Antibody Fv variants against a THAP-type domain-containing protein

The target was a THAP-type domain-containing protein from Aculeata.

Target sequence: MTRYCYVCHVEQSVQNSHFIFHRIPSNPDRRKKWLEVLKKEKFNGVVCSQHFKPEDYRKLCDKQLLKPEAIPSLNIQ

Starting Fv, numbered sequentially along each chain (H: heavy, L: light; target residues carry no prefix): VH: EVQLVQSGAEVKKPGSSVKVSCKASGYTFKKIFMHWVRQAPGQGLEWIGEILPDNGDTKYNQKFKDRATLTVDKSTSTAYMELSSLRSEDTAVYYCARSEPGSKGHGIDVWGQGTLVTVSS VL: DIQMTQSPSSVSASVGDRVTITCKASQDLTNSLAWYQQKPGKSPKLLIYKTNNLQSGVPSRFSDSGSGTDFTLTISSLQPEDFATYFCQQNSSLTWTFGGGTKVEIK

In silico complex, binder last:
Amino acid sequence: MTRYCYVCHVEQSVQNSHFIFHRIPSNPDRRKKWLEVLKKEKFNGVVCSQHFKPEDYRKLCDKQLLKPEAIPSLNIQ
Amino acid sequence: EVQLVQSGAEVKKPGSSVKVSCKASGYTFKKIFMHWVRQAPGQGLEWIGEILPDNGDTKYNQKFKDRATLTVDKSTSTAYMELSSLRSEDTAVYYCARSEPGSKGHGIDVWGQGTLVTVSS
Amino acid sequence: DIQMTQSPSSVSASVGDRVTITCKASQDLTNSLAWYQQKPGKSPKLLIYKTNNLQSGVPSRFSDSGSGTDFTLTISSLQPEDFATYFCQQNSSLTWTFGGGTKVEIK
């Protein structure tokens, strides 16, 4: 049940609550783009906020949500 | 005591495959990432890839993606690295090594003794 | 991939000297580096992970510093047992990469 960022191995835990962990989208077109950058044919894991640009996030008072078009880009290669 | 014990040295011909084993003991095998790293004689370290034993999920250095296969046998706490289509430049010491996940990332803290694979033409 | 450029490739020093080894990443790292020591014929040994976190059993003469793209390992007073090759390693990206190594030779 413990989840880790696929890219950098940061654990989804209380000690890391300042990171946000994003699941791969269910939308087929967005999902395909994530699979391409992660070099996977299938993936059911998480990628932490360190791999997204600040502009990838919607502006909300209490929450940080990714924009629909966001894909992991920082330290992805 | 945490230990990673690897299979013995191998001599291979070009075009063949090698499968190196790595038996883990002294820790909860399924929850710790297993990495494979190689070192050609007199050269630096090159990361091949990793596997999380819990679910078998793998990640590969793109250089090796088409030739390397990482697997585990959870019942024996053993990891395997298979490298196919061997060439003379694949001559190296191959290490298994583990890393714990952590709040800010961790280094590779326990290494196997290494397995020399020699590919001679 | 993130390239790690390590310098110098070798250094000759006397016991008691301060030795400094640098690593430069081709892009900013989101995580800190790890540093490894490798003696001839042996497996690498983790020295430091994530910004001044000495691995258990590592002498306090080892320290590191840096952020972003520029990182340094320092041995404050070189001892005979510190003859080895040192590697930096980044784990911020999909492909984990090592520096080319620095061989420290004791005069």
């Amino acid at each position: 049940m413990t989840r880790y960022c696929y890219v950098c191995h940061v654990e989804q835990s209380v000690q890391n609550s300042h990171f946000i962990f994003h699941r791969i989208p269910s939308n087929p077109d967005r999902r395909k783009k994530w699979l391409e950058v992660l070099k996977k044919e299938k993936f059911n894991g998480v990628v932490c906020s360190q791999h997204f640009k600040p502009e990838d996030y919607r502006k909300l008072c209490d929450k940080q949500l990714l924009k629909p078009e966001a894909i992991p880009s920082l330290n992805i290669q | 005591e945490v230990q990673l014990v690897q299979s013995g040295a191998e001599v291979k011909k070009p075009g063949s495959s090698v499968k190196v084993s790595c038996k883990a003991s002294g820790y909860t095998f399924k929850k710790i990432f297993m990495h494979w790293v190689r070192q050609a004689p007199g050269q630096g370290l090159e990361w091949i890839g990793e596997i999380l034993p819990d679910n078998g999920d793998t990640k590969y250095n793109q250089k090796f993606k088409d030739r390397a296969t990482l697997t585990v046998d959870k019942s024996t706490s053993t990891a395997y690295m298979e490298l196919s289509s061997l060439r003379s430049e694949d001559t190296a010491v191959y290490y298994c090594a583990r890393s714990e996940p952590g709040s800010k990332g961790h280094g590779i803290d326990v290494w196997g003794q290494g397995t020399l694979v020699t590919v001679s033409s | 991939d993130i390239q790690m450029t390590q310098s110098p490739s070798s250094v000759s020093a006397s016991v008691g000297d301060r030795v400094t080894i640098t690593c430069k990443a081709s892009q900013d790292l989101t995580n800190s580096l790890a540093w490894y020591q490798q003696k001839p014929g042996k497996s690498p040994k983790l020295l430091i992970y994530k910004t001044n976190n000495l691995q258990s059993g590592v002498p306090s003469r080892f320290s590191d510093s840096g952020s972003g793209t520029d990182f340094t390992l320092t041995i404050s007073s070189l001892q005979p047992e510190d003859f080895a090759t040192y590697f930096c390693q980044q784990n911020s990206s999909l492909t984990w990469t090592f520096g080319g190594g620095t061989k420290v030779e004791i005069k």

All structures and outcomes were computed rather than measured, with each effect drawn from comparing predicted interfaces.

Design 1 carried H:p.Lys59Met in CDR-H2. Given this swap, the binder was predicted to bind far worse than the start. The lysine had lain against target Tyr6 and hydrogen-bonded to the backbone of Tyr6 and Val7, whereas the variant could not be placed reliably. Methionine offers a similar length but no amine, so the loss of a donor for those backbone carbonyls was a likely cause.

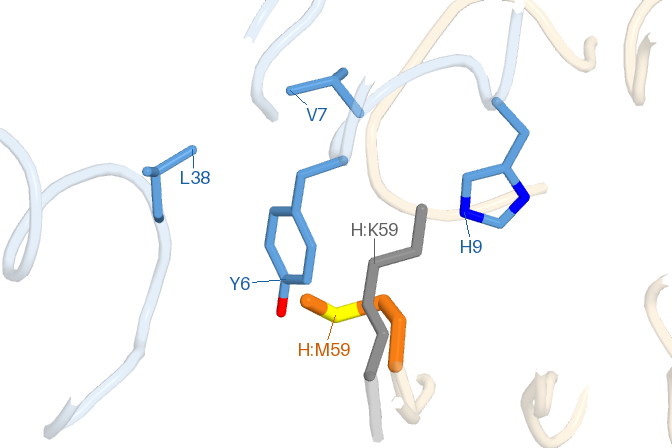
H:p.Lys59Met near target Tyr6, Val7, His9 and Leu38, with the old side chain gray, the new one orange and target residues blue. Here and below, any dashes link polar atoms that lie close in one sampled model; the text counts only contacts that most of the models share.

Design 2 combined H:p.Thr58Glu with H:p.Lys59Met. Modelled binding moved downward relative to the start. H:Thr58 had bonded to target Tyr6 and Lys40 through its backbone. The drop was milder than with methionine alone, perhaps because glutamate complemented the charge of Lys40, but there was no dependable structure to check this against.

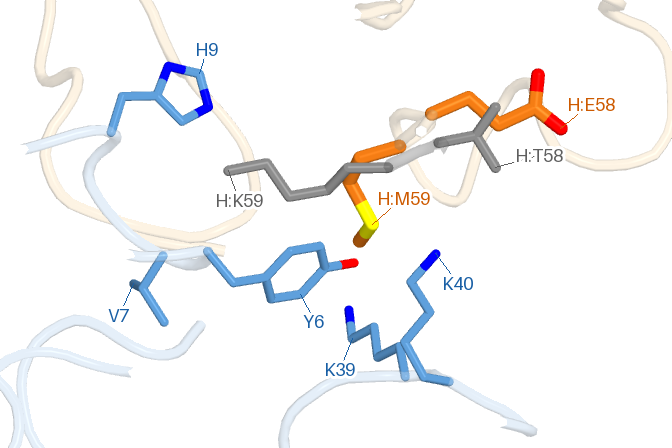
H:p.Thr58Glu and H:p.Lys59Met with target Tyr6, Val7, His9, Lys39 and Lys40.

Design 3 paired H:p.Gly102Leu in CDR-H3 with L:p.Leu94Phe in CDR-L3. The swaps sharply reduced predicted affinity. H:Gly102 had made a backbone hydrogen bond with target Glu11, and L:Leu94 had nestled among Tyr6, Val7, Leu38 and Ile76. No trustworthy complex emerged. Either larger side chain could have crowded its site.

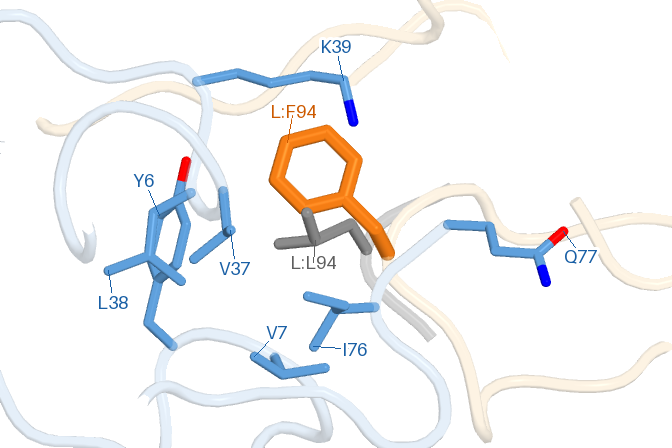
L:p.Leu94Phe among target Tyr6, Val7, Leu38 and Ile76.

Design 4 carried H:p.Lys31His in CDR-H1 and H:p.Pro101Val in CDR-H3. With these, the binder was expected to bind about as well as the start. Neither residue at H:31 engaged the target consistently. Valine kept proline's contact with Tyr4 and also reached His9 and Glu11, but the wider contact brought no evident benefit in this pairing.

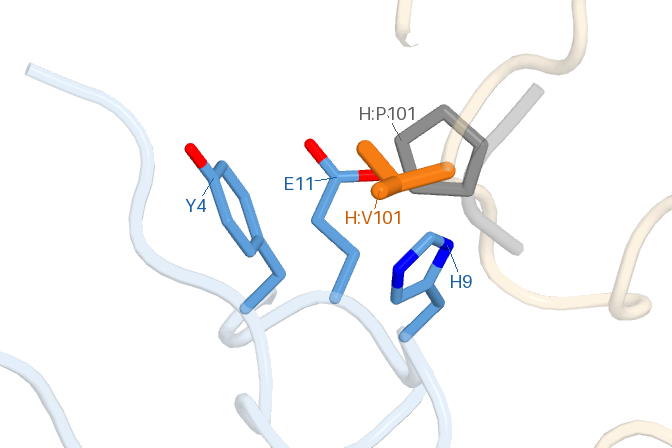
H:p.Pro101Val beside target Tyr4, His9 and Glu11.

Design 5 joined H:p.Thr58Trp to L:p.Ser93Tyr in CDR-L3. Computed binding moved neither clearly up nor down. H:Trp58 retained the backbone bond to target Lys40 but lost the one to Tyr6. L:Tyr93 rested on Asn75 as serine had, adding a hydrogen bond there and contact with Gln77. Elsewhere, H:Gly102 gained a backbone bond with His9, while L:Asp28 released Asn75 and L:Thr30 left Gln50. Gains and losses may have cancelled.

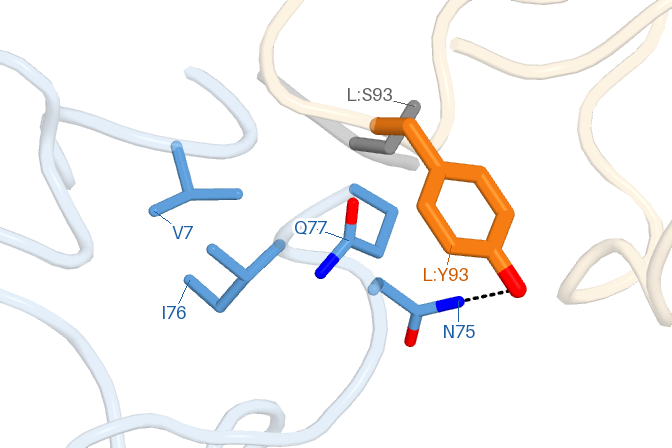
L:p.Ser93Tyr with target Val7, Asn75, Ile76 and Gln77.

Design 6 introduced H:p.Ser99Asn in CDR-H3. The swap was about neutral for predicted affinity. Serine and asparagine alike only grazed target His9, suggesting that either small polar residue would serve. H:Thr58 lost its backbone bond to Tyr6 at no apparent cost.

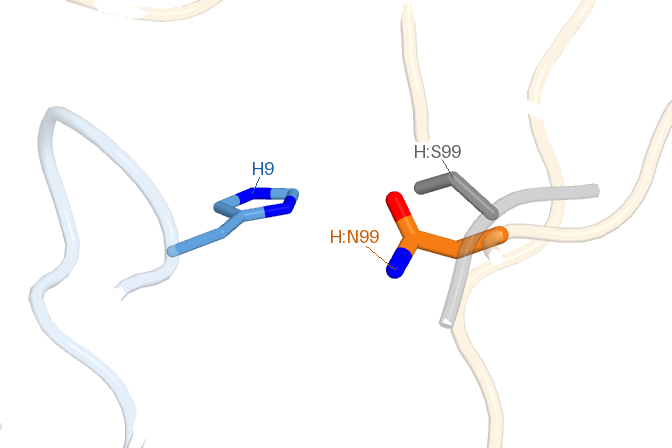
H:p.Ser99Asn next to target His9.

Design 7 carried H:p.Gly102Ser and, in CDR-L1, L:p.Asn31Ser. So modified, the binder was predicted to bind much as the start did. The backbone bond from H:102 to target Glu11 faded to a light touch. L:31 stayed marginal near Val10 and Gln50 and no longer brushed Cys8, while L:Ile2 gained contact with Asn75. The Glu11 bond seemed dispensable in this setting.

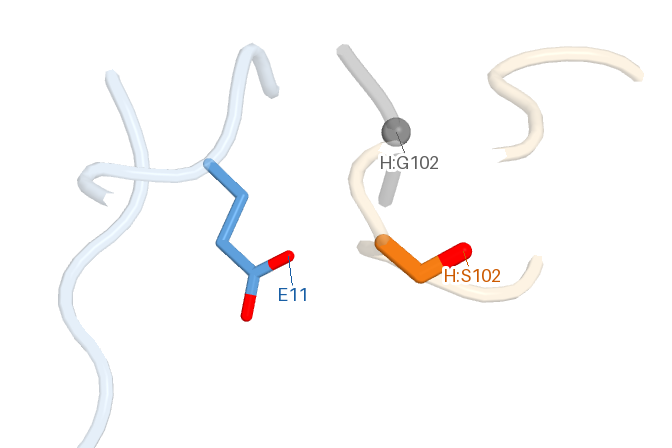
H:p.Gly102Ser next to target Glu11.

Design 8 introduced H:p.Pro101Leu. Relative to the start, modelled binding moved upward, making this the best design so far. Where proline had met only target Tyr4, leucine spanned Thr2, Tyr4, His9 and Glu11. H:Lys31 now touched Thr2 and formed a salt bridge with Glu11, and H:Asp57 traded its Lys40 salt bridge for a hydrogen bond to Tyr4. Since the shorter valine had missed Thr2, leucine's extra reach plausibly helped seat the heavy chain against the target's N-terminal stretch. The swap was carried forward.

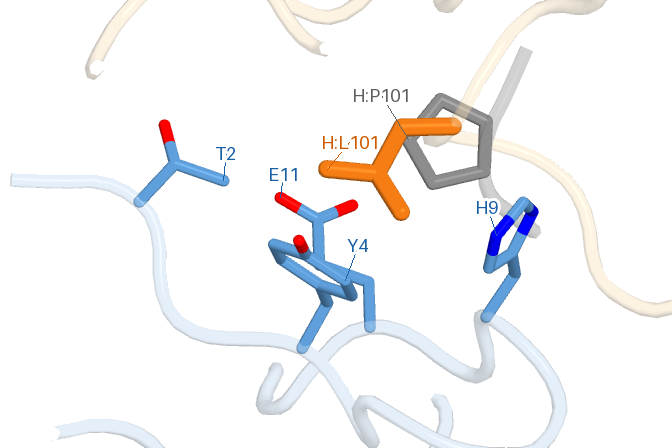
H:p.Pro101Leu with target Thr2, Tyr4, His9 and Glu11.

Design 9 added H:p.Phe33His in CDR-H1. The swap greatly reduced predicted affinity compared with design 8. Phenylalanine had pressed against target Tyr4 and His9, and with histidine the binder's position became uncertain. A smaller, more polar ring probably served that packing poorly.

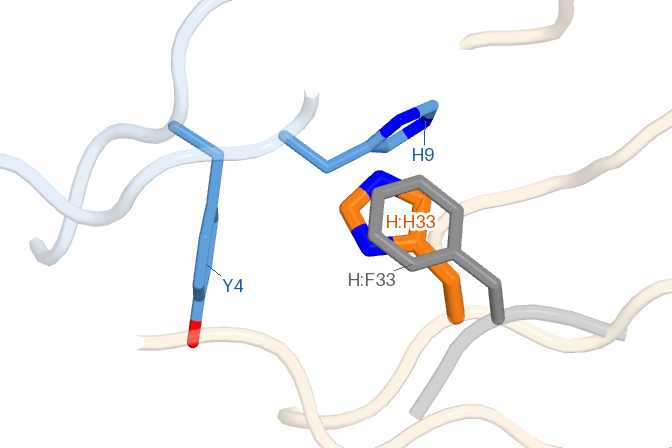
H:p.Phe33His beside target Tyr4 and His9.

Design 10 put H:p.Phe33Tyr at the same site. Given tyrosine, the binder was expected to bind far worse than design 8, and its placement was again unresolved. Tyrosine keeps the ring but adds a hydroxyl, which may have lacked room or a partner near target Tyr4 and His9. Both replacements pointed to a snug site suited to a nonpolar ring.

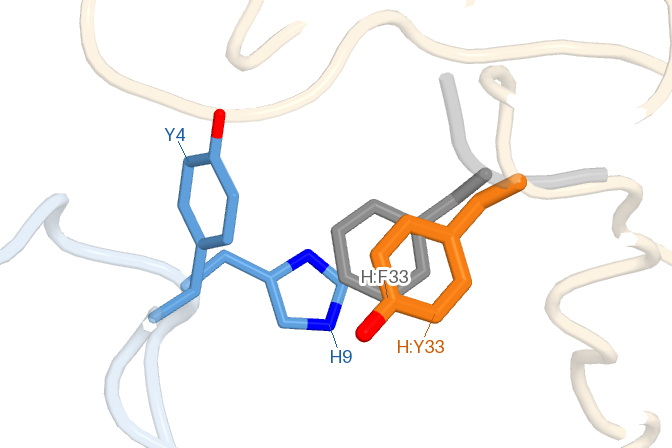
H:p.Phe33Tyr beside target Tyr4 and His9.

Design 11 combined H:p.His35Tyr in CDR-H1 with H:p.Asp57Tyr in CDR-H2. Computed binding moved steeply downward from the best design so far. H:His35 had only skimmed target His9, while H:Asp57 had hydrogen-bonded to Tyr4. The new contacts could not be established. Added bulk at either position, or loss of the aspartate's carboxylate, could have been responsible.

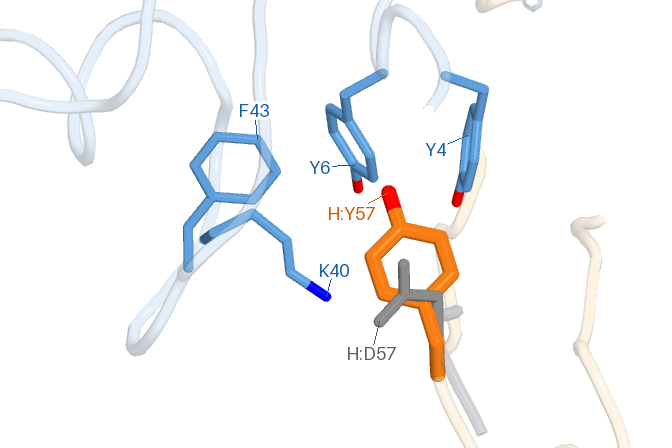
H:p.Asp57Tyr, overlaid on the earlier design's pose, with target Tyr4, Tyr6, Lys40 and Phe43.

Design 12 paired H:p.Pro53Thr in CDR-H2 with L:p.Ser32Leu in CDR-L1. The swaps enhanced predicted affinity over design 8, and both were kept. H:53 had no lasting target contact before or after. L:Leu32 reached target Cys8, which serine had not, and H:His106 gained a bond to the Cys8 backbone and packing against His9 and Val10. Meanwhile H:Lys31 stopped packing against Thr2, H:Leu101 left His9, and L:Gln27 lost its bond to Asn75. Fuller coverage of the loop from Cys8 to Val10 may have outweighed those losses, though neither swap was tested alone.

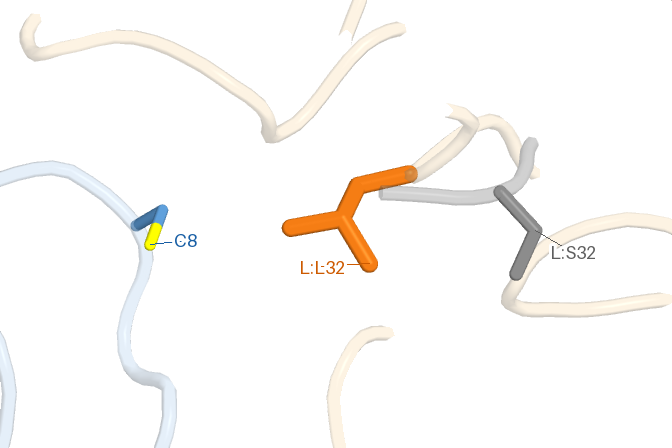
L:p.Ser32Leu next to target Cys8.

Design 13 carried H:p.Phe29Ser in CDR-H1 and L:p.Thr95Leu in CDR-L3. With these, the binder was predicted to bind better than design 12, and it became the best design so far. H:29 made no steady contact in either form. L:95 exchanged a hydrogen bond to the target Gln77 backbone for packing against Lys39, whose long hydrocarbon stem can suit leucine. H:Leu101 regained His9 but left Thr2, and H:Gly102 formed backbone bonds with His9 and Glu11. The bonds from H:Lys59 to Val7 and H:His106 to Cys8 disappeared. The gain might have reflected the new packing or the resettled CDR-H3, and could be credited only to the pair.

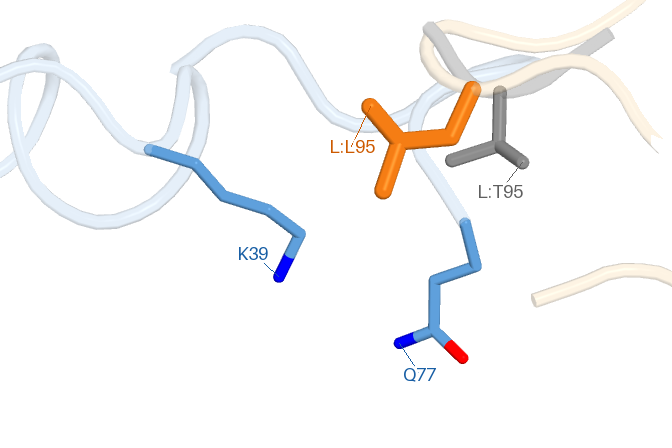
L:p.Thr95Leu with target Lys39 and Gln77.

Design 14 made H:p.Glu50Tyr and H:p.Thr58Gln in CDR-H2. Relative to design 13, modelled binding moved far downward. H:Glu50 had hydrogen-bonded to target His9, and the H:Thr58 backbone to Tyr6 and Lys40. The variant found no convincing binding position. Because H:58 had earlier accommodated tryptophan, replacing the carboxylate beside His9 with a bulky ring was the likelier cause, though this was not isolated.

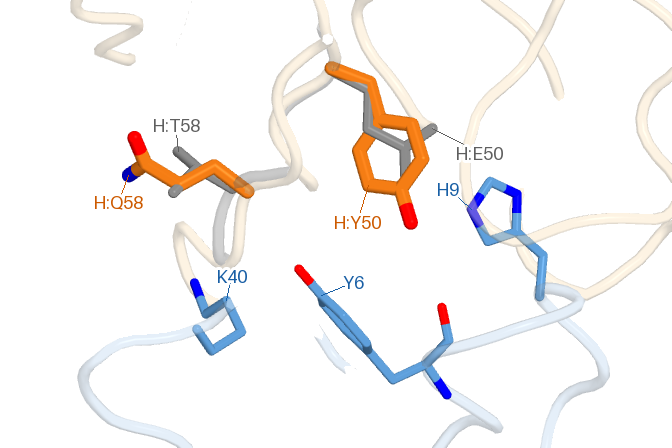
H:p.Glu50Tyr and H:p.Thr58Gln, overlaid on the earlier design's pose, with target Tyr6, His9 and Lys40.

Design 15 paired H:p.Ser103Asn in CDR-H3 with L:p.Ser93Asn. The swaps reduced predicted affinity. The faint contact at H:103 shifted from target Cys8, His9 and Val10 to Glu11. L:93 gave up a bond to the Gln77 backbone and instead leaned on Ile76 and Gln77. H:His106 and L:Leu94 gained bonds to the backbones of Cys8 and Ile76, respectively. These perhaps failed to offset losing the H:Lys31 salt bridge to Glu11 and the His9 contacts of H:Leu101 and H:Gly102.

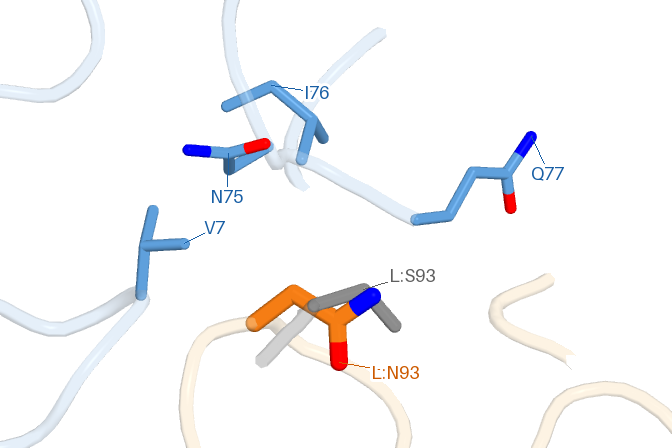
L:p.Ser93Asn with target Val7, Asn75, Ile76 and Gln77.

Design 16 carried H:p.Lys31Ser and, in CDR-H2, H:p.Asn55Ser. Given both, the binder was expected to bind worse than design 13. H:Lys31 had held target Thr2 by packing and a hydrogen bond, and Glu11 by a salt bridge, while H:Asn55 had brushed Met1 and Thr2. Neither serine kept a steady contact. Bonds from H:Asp54 to Thr2 and H:Thr58 to Tyr6 also went, and H:Asp57 turned from Tyr4 to Lys40, although H:His106 gained contacts with Cys8 and His9. Losing the lysine may have mattered here, unlike in design 4, because it had since become engaged.

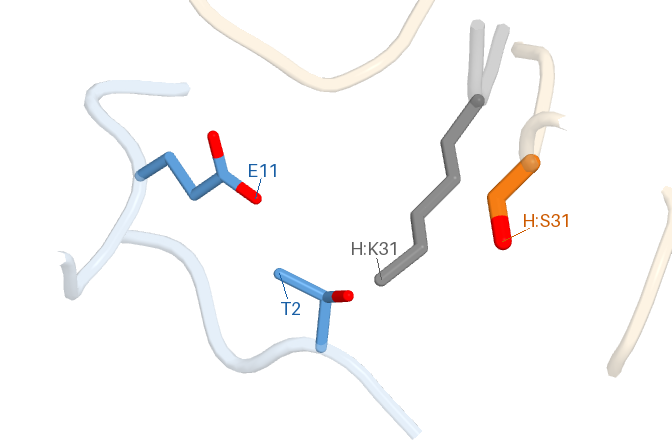
H:p.Lys31Ser with target Thr2 and Glu11.

Design 17 combined H:p.Glu50Ala with H:p.Lys59Glu. Computed binding fell far below that of the best design so far, with no reliable complex to inspect. Alanine could not replace glutamate's hydrogen bond to target His9, and glutamate could not donate lysine's bond to the Tyr6 backbone. Either loss could have contributed, in line with earlier swaps at these positions.

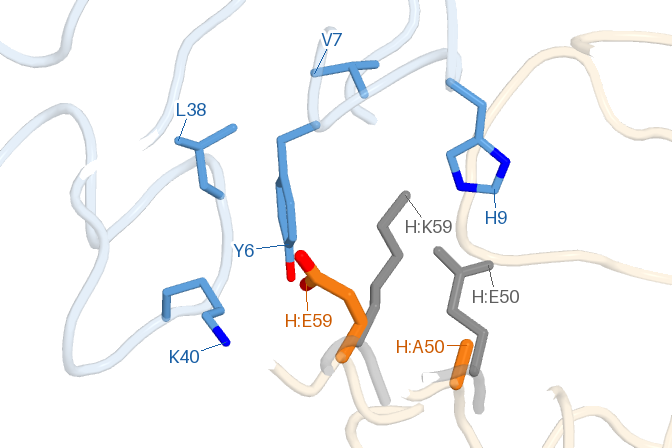
H:p.Glu50Ala and H:p.Lys59Glu, overlaid on the earlier design's pose, with target Tyr6, Val7, His9, Leu38 and Lys40.

Design 18 introduced L:p.Gln27Phe in CDR-L1. The swap strongly reduced predicted affinity. Glutamine had scarcely reached target Gln77, whereas phenylalanine settled against Leu74 and Asn75, and the binder shifted. H:Lys59 gained a bond to the Val7 backbone and H:His106 engaged Cys8 and Val10, but H:Lys31 and H:Asp54 lost their bonds to Thr2, and the Glu11 salt bridge broke. The new light-chain packing seemed to come at the expense of the heavy chain's polar contacts.

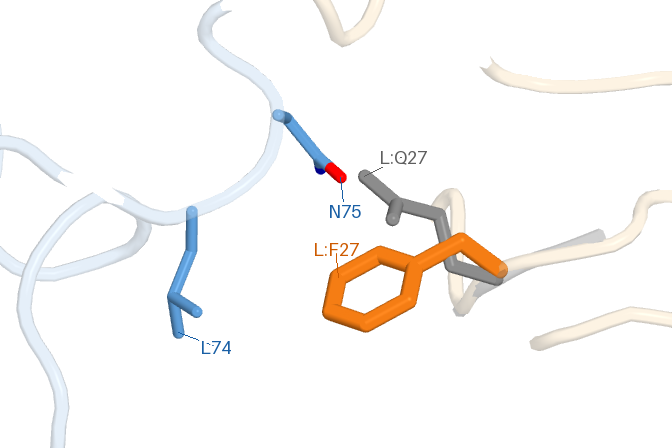
L:p.Gln27Phe, with the old binder overlaid on the new pose, beside target Leu74 and Asn75.

Design 13 was the best overall, carrying H:p.Phe29Ser, H:p.Pro53Thr, H:p.Pro101Leu, L:p.Ser32Leu and L:p.Thr95Leu. It was predicted to bind far better than the start, with moderate confidence in its modelled interface.

Final sequence: VH: EVQLVQSGAEVKKPGSSVKVSCKASGYTSKKIFMHWVRQAPGQGLEWIGEILTDNGDTKYNQKFKDRATLTVDKSTSTAYMELSSLRSEDTAVYYCARSELGSKGHGIDVWGQGTLVTVSS VL: DIQMTQSPSSVSASVGDRVTITCKASQDLTNLLAWYQQKPGKSPKLLIYKTNNLQSGVPSRFSDSGSGTDFTLTISSLQPEDFATYFCQQNSSLLWTFGGGTKVEIK

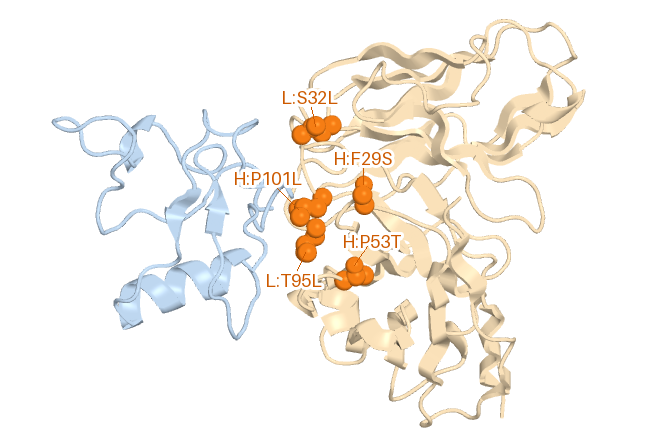
The whole final complex, with the target pale blue, the binder pale orange and side chains that differ from the start as orange spheres.

The predictions favored a binder that covered the target's N-terminal loop, from Thr2 to Glu11, with close packing and well-placed polar groups. Around Tyr4 and His9, that meant a nonpolar ring at H:Phe33 and aliphatic reach at H:Leu101, the only improving swap tested alone. It also meant a carboxylate at H:Glu50 for His9, an amine at H:Lys59 for the Tyr6 backbone, and probably a positive charge at H:Lys31 for Glu11. H:Asp54 and H:Asp57 bonded to Thr2 and Tyr4, and a small residue appeared to suit H:102. The preferences at H:31, H:50, H:57 and H:102 rested on paired swaps.

On the light chain, the favored design set L:Leu94 against target Tyr6, Val7, Leu38, Lys39 and Ile76, L:Trp96 against His9, and serines at L:92 and L:93 toward Asn75 and Gln77. Leucines at L:32 and L:95 each arrived in a favorable pair. The predictions argued against polar rings at H:33, removing the charged groups at H:50 or H:59, and enlarging H:102 and L:94 together. They also disfavored phenylalanine at L:27, where added packing came with a shift that undid contacts elsewhere.